Editing a minibinder against a single-stranded DNA-binding protein

The target is the single-stranded DNA-binding protein from Thermoleophilia.

Target sequence: MSTSGPAVNSITLVGHLTSDPVLRNLQDGRSVCDMRLAVNDPRDQPPLYIDVATFGASAEACAKYLAKGRQIAVTGRLLYREWEADDGTRRSKHQVVGRVRFGARPDDAGQPADTEQPAESESEVEAF

Starting binder sequence: SSFAEALFEFARRMIDEALEKNPAAYESFRKFYDKNYSRMKKAFKSGKISEREFEAEAIKMMNLVMEAIDSQ

A model of the two together, with the target as the first chain:
């Protein structure tokens, strides 16, 4: 097995939604569901916060039946996006695009930890 | 129940839409789905499974439907 071959981009995460999913449509009519996932670290590290998107009929199901605090698994690809904000500041984020599986509905003990999202980790390009 | 039944019915509709586009690919899956939903609903109404067990099955079935459709 070669470790120096072509690029590989595969990611699998399990975590909890930090907010309710948001459904939108692309210009070609496909549905997209935008979600934000918190992946807890068993050590003392802050959680990973990452944007997730899924498409099509699955996007509609996610938007209708998932909510803040729900556990999901996502399998897909990690993308890096850059843009210029209206104030001239360069912005960037990482986003996972993939397929979603719903986790079990939580009882009260299953809710994700209430952790503050680090603001600077969402704009990694700002220092440029 | 109303969450579990709504989820089962939503996922069933997703299968129906996929069948319209590719009947051969999803016919056996639809039959499996309908049989399982009927069985689980009967078990829930008769008290053989709890509401949480019925909900867990609805979630499992939704995940199977999404995987089947997304893998096309």
């Amino acid at each position: 097995m070669s470790t120096s071959g072509p690029a590989v981009n595969s990611i699998t995460l399990v975590g909890h939604l930090t907010s309710d999913p948001v459904l939108r449509n692309l210009q070609d009519g496909r549905s997209v569901c935008d979600m934000r996932l918190a992946v807890n670290d068993p050590r003392d590290q802050p959680p990973l916060y990452i944007d997730v998107a899924t498409f099509g009929a699955s996007a509609e199901a996610c938007a209708k039946y998932l909510a803040k605090g729900r556990q999901i698994a996502v399998t897909g690809r990690l993308l890096y996006r850059e843009w210029e904000a209206d104030d001239g500041t360069r912005r960037s984020k990482h986003q996972v695009v993939g397929r979603v599986r719903f986790g079990a509905r939580p009882d009260d003990a299953g809710q994700p930890a209430d952790t503050e999202q680090p603001a600077e980790s969402e704009s990694e390009v700002e220092a440029f | 129940s109303s969450f579990a039944e709504a989820l089962f019915e939503f996922a069933r509709r997703m299968i129906d839409e996929a069948l319209e586009k590719n009947p051969a690919a999803y016919e056996s899956f639809r039959k499996f789905y309908d049989k399982n939903y009927s069985r689980m609903k009967k078990a829930f109404k008769s008290g053989k499974i709890s509401e949480r067990e019925f909900e867990a099955e609805a979630i499992k079935m939704m995940n199977l439907v999404m995987e089947a459709i997304d893998s096309q």

All structures and effects on binding described here are computed estimates, and none has been tested by experiment.

Q: Suppose M62H is introduced into the starting binder, the first baseline. What happens to its binding?

A: It is predicted to weaken greatly. Met62, in the binder's third helix, rests against target Ala61 and Phe102, whereas the histidine candidate has no reliable placement on the target. A polar ring probably suits this hydrophobic patch less well than flexible methionine.

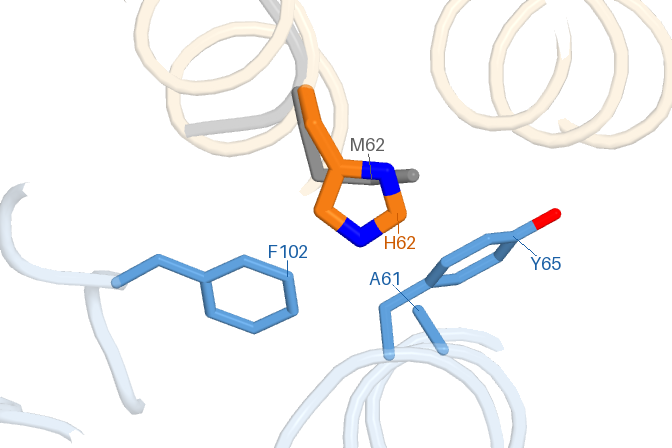
M62H overlaid on the baseline pose, with the old side chain gray, the new one orange and target Ala61, Tyr65 and Phe102 blue. These views use one predicted model apiece and draw its polar contacts as dashes; a bond that most other predictions lack is treated as absent in the text.

Q: True or false: with I59V/M62I, the binder no longer binds as well as the baseline.

A: True, it is predicted to bind far less well. Binder Ile59 touches target Phe102 and Arg105, sharing Phe102 with Met62, and after the edits no convincing complex emerges. Both replacements are hydrophobic but have less bulk or reach, so they may cover the ring poorly. Their separate effects are unknown.

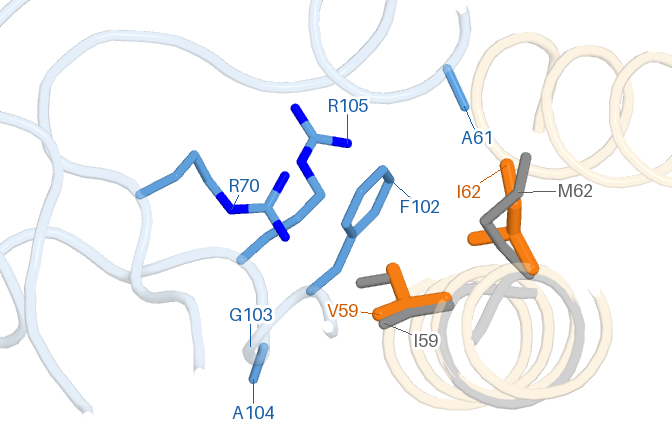
I59V/M62I on the baseline pose, near target Ala61, Phe102 and Arg105.

Q: Summarise the binding consequence of I59R/D70N.

A: Greatly reduced predicted binding, with no dependable bound arrangement. Arginine at binder position 59 would bring positive charge toward target Arg105. Binder Asp70 hydrogen-bonds to target Ser58 and lies against Arg99, and asparagine removes its negative charge. Either edit could be unfavorable beside these arginines.

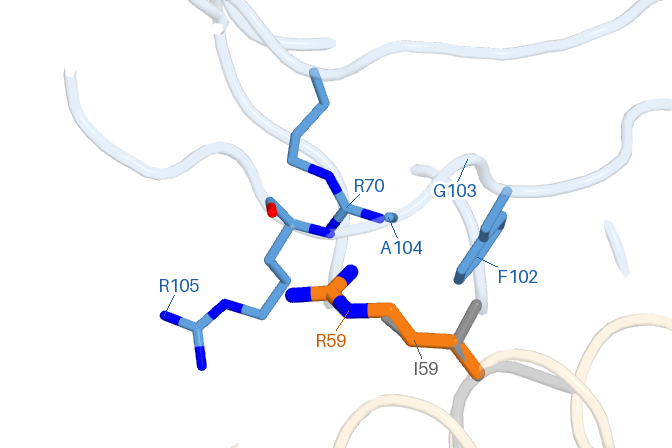
I59R on the baseline pose, near target Arg70, Phe102 and Arg105.

Q: Say what F3L/M66W does to the interaction with the target.

A: It loosens the modelled interaction severely. In the baseline, binder Phe3 leans on target Arg105, and binder Met66 fits against target Ser58 and Phe102. The candidate's contacts cannot be assigned with confidence. Tryptophan may be too bulky, though losing the ring at position 3 could also matter.

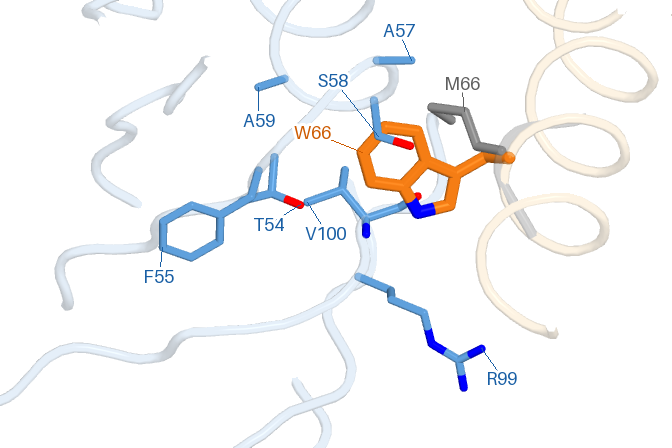
M66W on the baseline pose, near target Ala57, Ser58 and Arg99.

Q: Suppose the binder receives L7F. What happens to its binding?

A: It is expected to weaken sharply. Leu7, in the binder's first helix, sits against target Tyr65. Phenylalanine could in principle pair with that ring, yet the candidate finds no clear binding position, which suggests there is too little room.

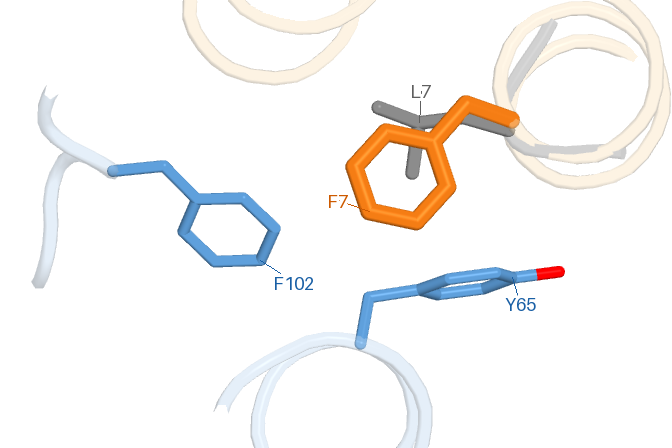
L7F on the baseline pose, beside target Tyr65 and Phe102.

Q: True or false: with A6V, the binder holds the target less well than the baseline does.

A: True, predicted binding is much poorer. The backbone of binder Ala6 hydrogen-bonds to target Tyr65, while with valine the whole complex becomes uncertain. A branched side chain may obstruct the close approach that this bond needs.

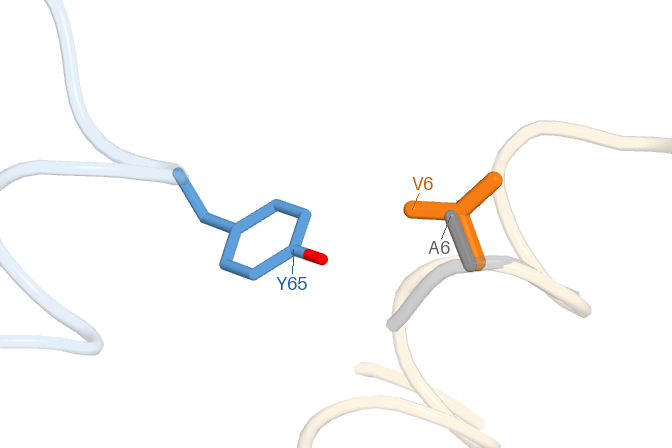
A6V on the baseline pose, beside target Tyr65.

Q: Summarise what N63K/D70Q means for binding.

A: A large predicted loss. Binder Asn63 touches target Arg101 and Phe102 and hydrogen-bonds to the Phe102 backbone, while binder Asp70 engages target Ser58 and Arg99. No trustworthy interface remains. Lysine may miss the backbone bond and repel Arg101, but a cost from the longer, neutral Gln70 cannot be excluded.

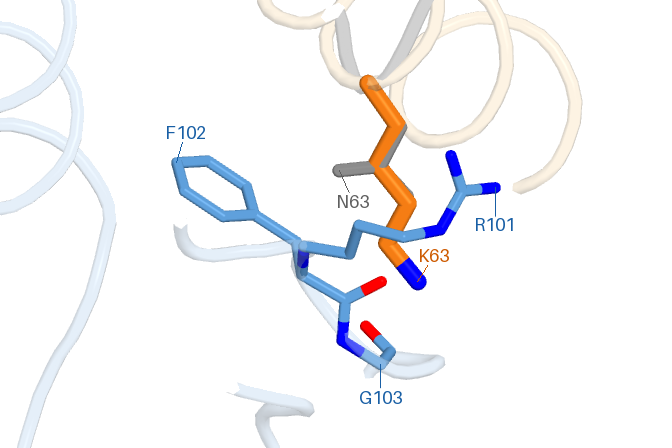
N63K on the baseline pose, near target Arg101, Phe102 and Gly103.

Q: Say what N63D does to the interaction.

A: It is predicted to loosen it greatly, leaving the binder without a settled position. Aspartate nearly matches asparagine in shape but lacks its hydrogen-bond donor. The bond from binder Asn63 to the target's Phe102 backbone therefore seems worth more than a negative charge near target Arg101.

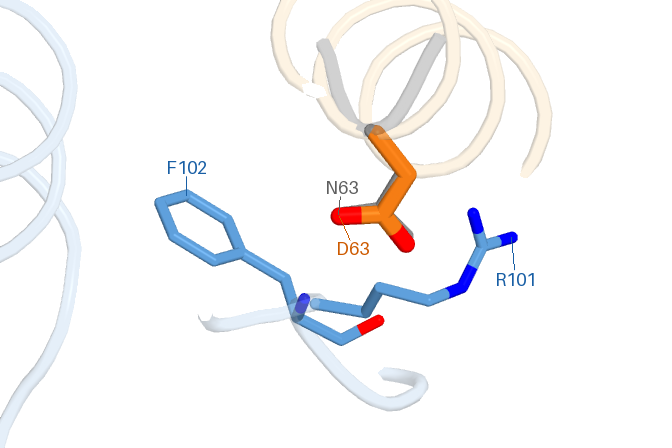
N63D on the baseline pose, beside target Arg101 and Phe102.

Q: Suppose A6I is made in the binder. How does binding respond?

A: It is predicted to fall steeply. The baseline's backbone bond to target Tyr65 gives way to a poorly defined complex. Isoleucine, like valine, branches close to the backbone, which supports the idea that binder position 6 is cramped.

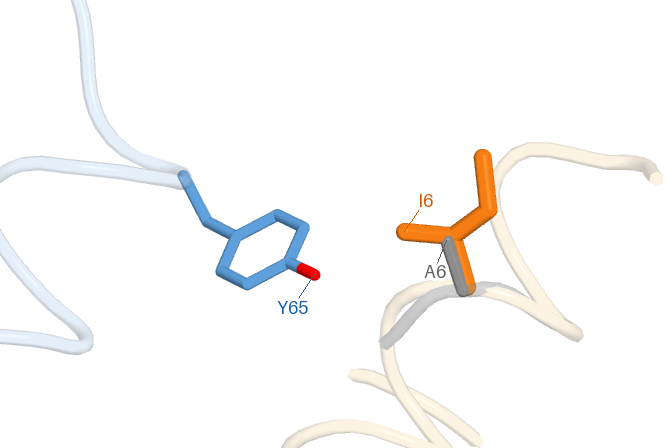
A6I on the baseline pose, beside target Tyr65.

Q: True or false: with A6S/E67S, the binder no longer binds as well as the baseline.

A: False; it is predicted to bind far better, and this candidate becomes the baseline. Binder Ser6 keeps the backbone bond to target Tyr65, adds a side-chain hydrogen bond and nestles against that residue. Binder Glu67 had a salt bridge to target Arg101, whereas Ser67 makes no lasting contact. A small hydroxyl-bearing residue plausibly fits where valine and isoleucine do not, although neither edit is tested alone.

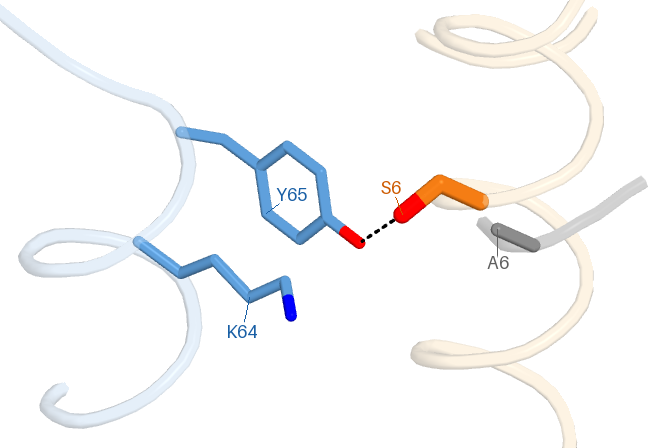
A6S with target Lys64 and Tyr65.

Q: Summarise the binding consequence of adding A43L/R52K.

A: Enhanced predicted binding, and both edits join the baseline. Position 43, in the binder's second helix, has no persistent target contact as either alanine or leucine. Binder Lys52 keeps the salt bridge that Arg52 made to target Asp107. Elsewhere, binder Glu55 gains packing against target Arg105. These contacts do not clearly explain the gain or show which edit supplies it.

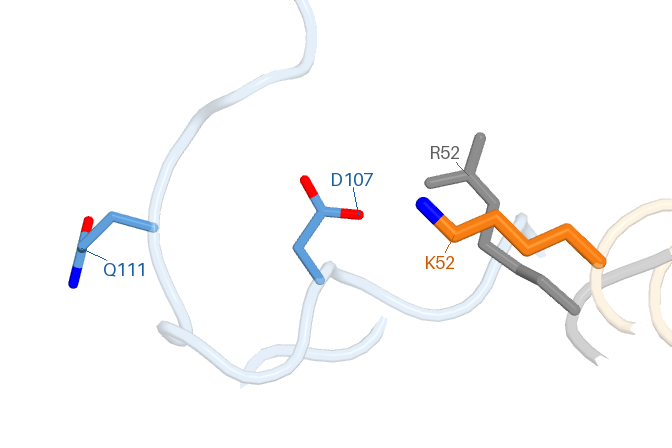
R52K with target Asp107 and Gln111.

Q: Say what F10M/N63E does to the interaction with the target.

A: It loosens the computed interaction drastically, and no reliable docking remains. Binder Phe10 spreads across Glu60, Ala61, Lys64 and Tyr65 on a target helix, a surface that methionine may cover poorly. Glutamate at binder position 63 also cannot donate a hydrogen bond to the target's Phe102 backbone, so both edits are suspects.

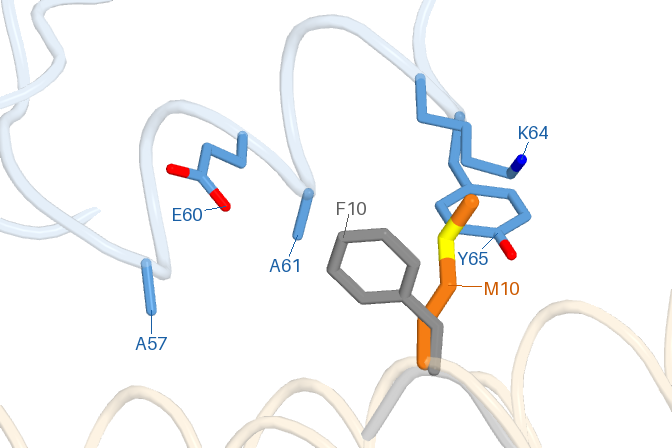
F10M on the baseline pose, near target Glu60, Ala61, Lys64 and Tyr65.

Q: Suppose F3L/F10Y is introduced. What happens to binding?

A: It is expected to weaken greatly. In this baseline, binder Phe3 touches target Tyr65 as well as Arg105, and binder Phe10 lies on the target helix. The candidate's placement is doubtful. Leucine gives up an aromatic face and tyrosine may push a hydroxyl into a snug contact, but the two effects cannot be separated.

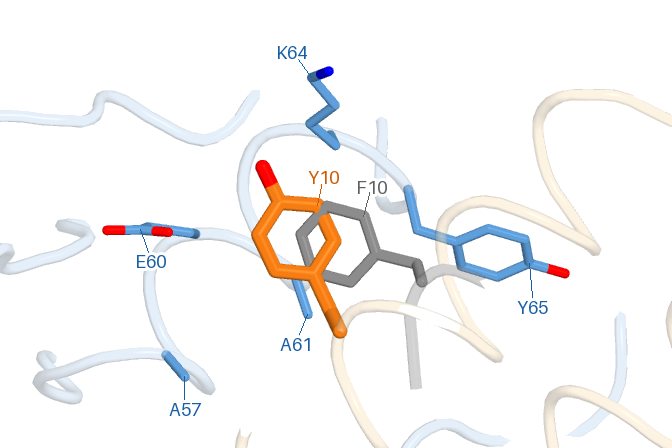
F10Y with target Glu60, Ala61, Lys64 and Tyr65.

Q: True or false: F10I leaves the binder with a weaker hold than the baseline.

A: True, the predicted hold is much weaker. No credible interface replaces the one in which binder Phe10 spans target Glu60, Ala61, Lys64 and Tyr65. This single edit suggests that hydrophobicity is insufficient here and that the broad, flat ring matters.

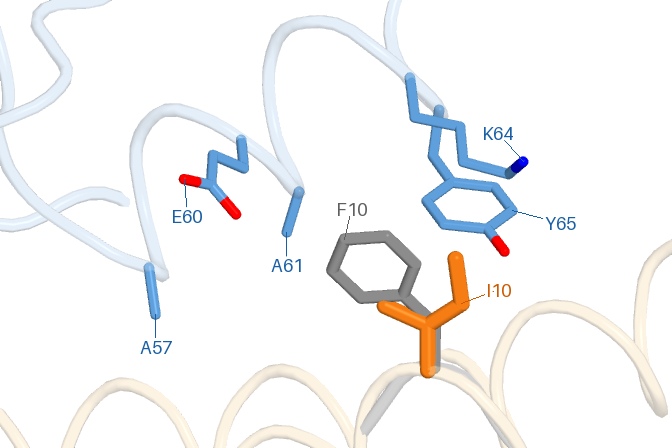
F10I on the baseline pose, near target Glu60, Ala61, Lys64 and Tyr65.

Q: Summarise the effect of L7Y/N63Q on binding.

A: Sharply reduced binding in the prediction, with the bound geometry unresolved. Tyrosine may crowd target Tyr65 where binder Leu7 fits, as suspected for phenylalanine. Glutamine keeps the amide of binder Asn63 but may carry it too far to bond with the target's Phe102 backbone. Either could account for the loss.

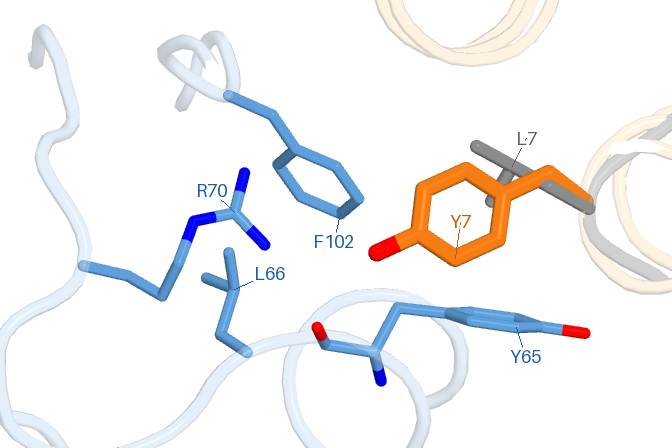
L7Y on the baseline pose, near target Tyr65, Leu66, Arg70 and Phe102.

Q: Say what K52L/N63Q does to the interaction.

A: It is predicted to loosen it severely, and the binder cannot be placed with assurance. Leucine cannot form the salt bridge from binder Lys52 to target Asp107, and glutamine again lengthens the side chain facing target Phe102. Both candidates carrying N63Q fare poorly, which implicates that edit without isolating it.

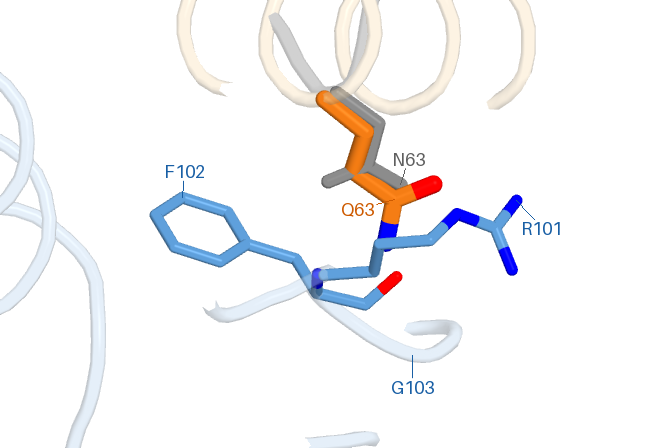
N63Q on the baseline pose, near target Arg101, Phe102 and Gly103.

Q: Suppose the binder takes on F3A/S71T. What becomes of its binding?

A: It is predicted to drop a long way, with no well-supported complex. Binder Phe3 lies against target Tyr65 and Arg105, whereas binder Ser71 only grazes target Arg99. Removing the ring seems the likelier cause, though threonine may contribute.

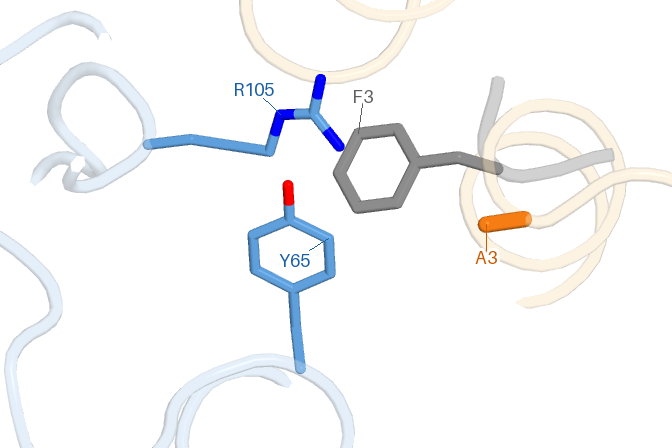
F3A with target Tyr65 and Arg105.

Q: True or false: N63D, made in the present baseline, lowers binding.

A: True, and the predicted loss is again large. Binder Asn63 still bonds to the target's Phe102 backbone in this baseline, and aspartate again leaves the binding mode unclear. The gains made elsewhere apparently cannot compensate for the missing donor.

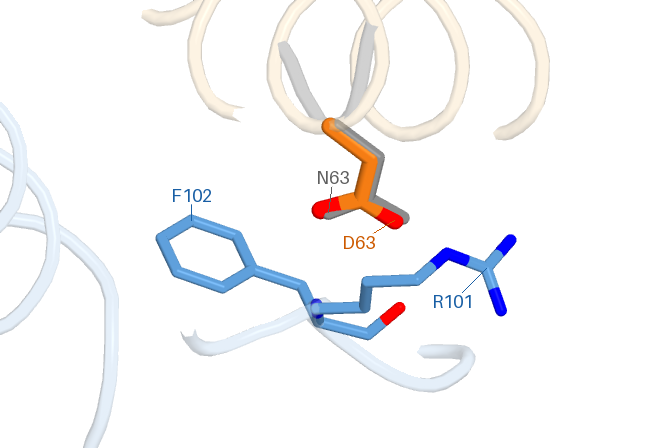
N63D on the baseline pose, beside target Arg101 and Phe102.

Q: Summarise the binding consequence of F3Y.

A: Enhanced predicted binding, and the edit is kept. Binder Tyr3 retains the ring's contacts with target Tyr65 and Arg105 and adds hydrogen bonds to target Arg70 and the Tyr65 backbone. Binder Met62 now also reaches Tyr65, while binder Glu55 loses its packing against Arg105 but still forms a salt bridge with it. The hydroxyl probably helps by finding polar partners without sacrificing the aromatic contact.

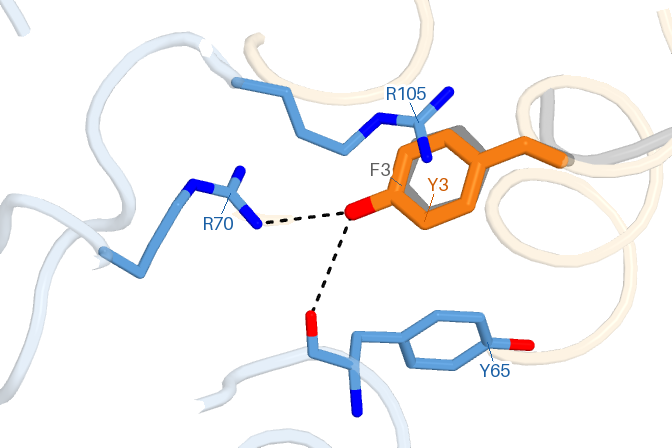
F3Y with target Tyr65, Arg70 and Arg105.

The best design overall carries F3Y/A6S/A43L/R52K/E67S and is predicted to bind far better than the starting binder.

Final binder sequence: SSYAESLFEFARRMIDEALEKNPAAYESFRKFYDKNYSRMKKLFKSGKISEKEFEAEAIKMMNLVMSAIDSQ

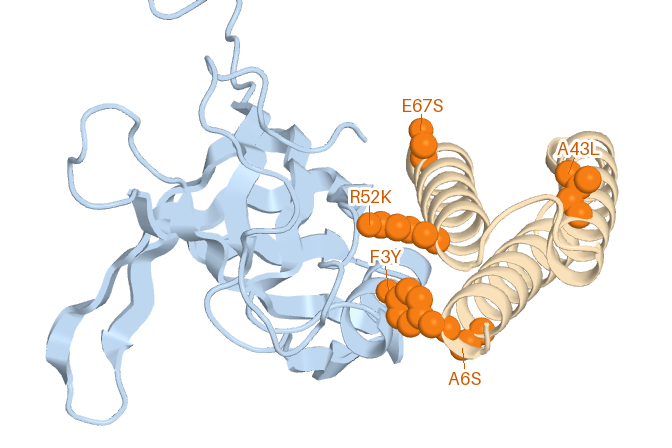
The whole final complex, with the target pale blue, the binder pale orange and the side chains that differ from the start as orange spheres.

The predictions favor a binder whose first helix fits closely around target Tyr65 and whose third helix covers target Phe102. On the first helix, that means tyrosine at position 3 for packing and hydrogen bonding, a small residue such as serine at 6, leucine at 7 and phenylalanine at 10. On the third, they favor hydrophobic Ile59, Met62 and Met66, with Asn63 offering a short amide to the target backbone. The evidence for Met62 and Asn63 is firmer, since positions 59 and 66 change only in paired edits.

Around this core, the favored design pairs binder Lys52 with target Asp107, binder Glu55 with target Arg105 and binder Asp70 with target Ser58, while the salt bridge from binder position 67 appears dispensable alongside Ser6. The predictions argue against branched side chains at 6, aromatic rings at 7, histidine at 62 and replacing Phe10 or Asn63. Less directly, they also discourage removing the ring at 3 or placing positive charge beside the target's arginines.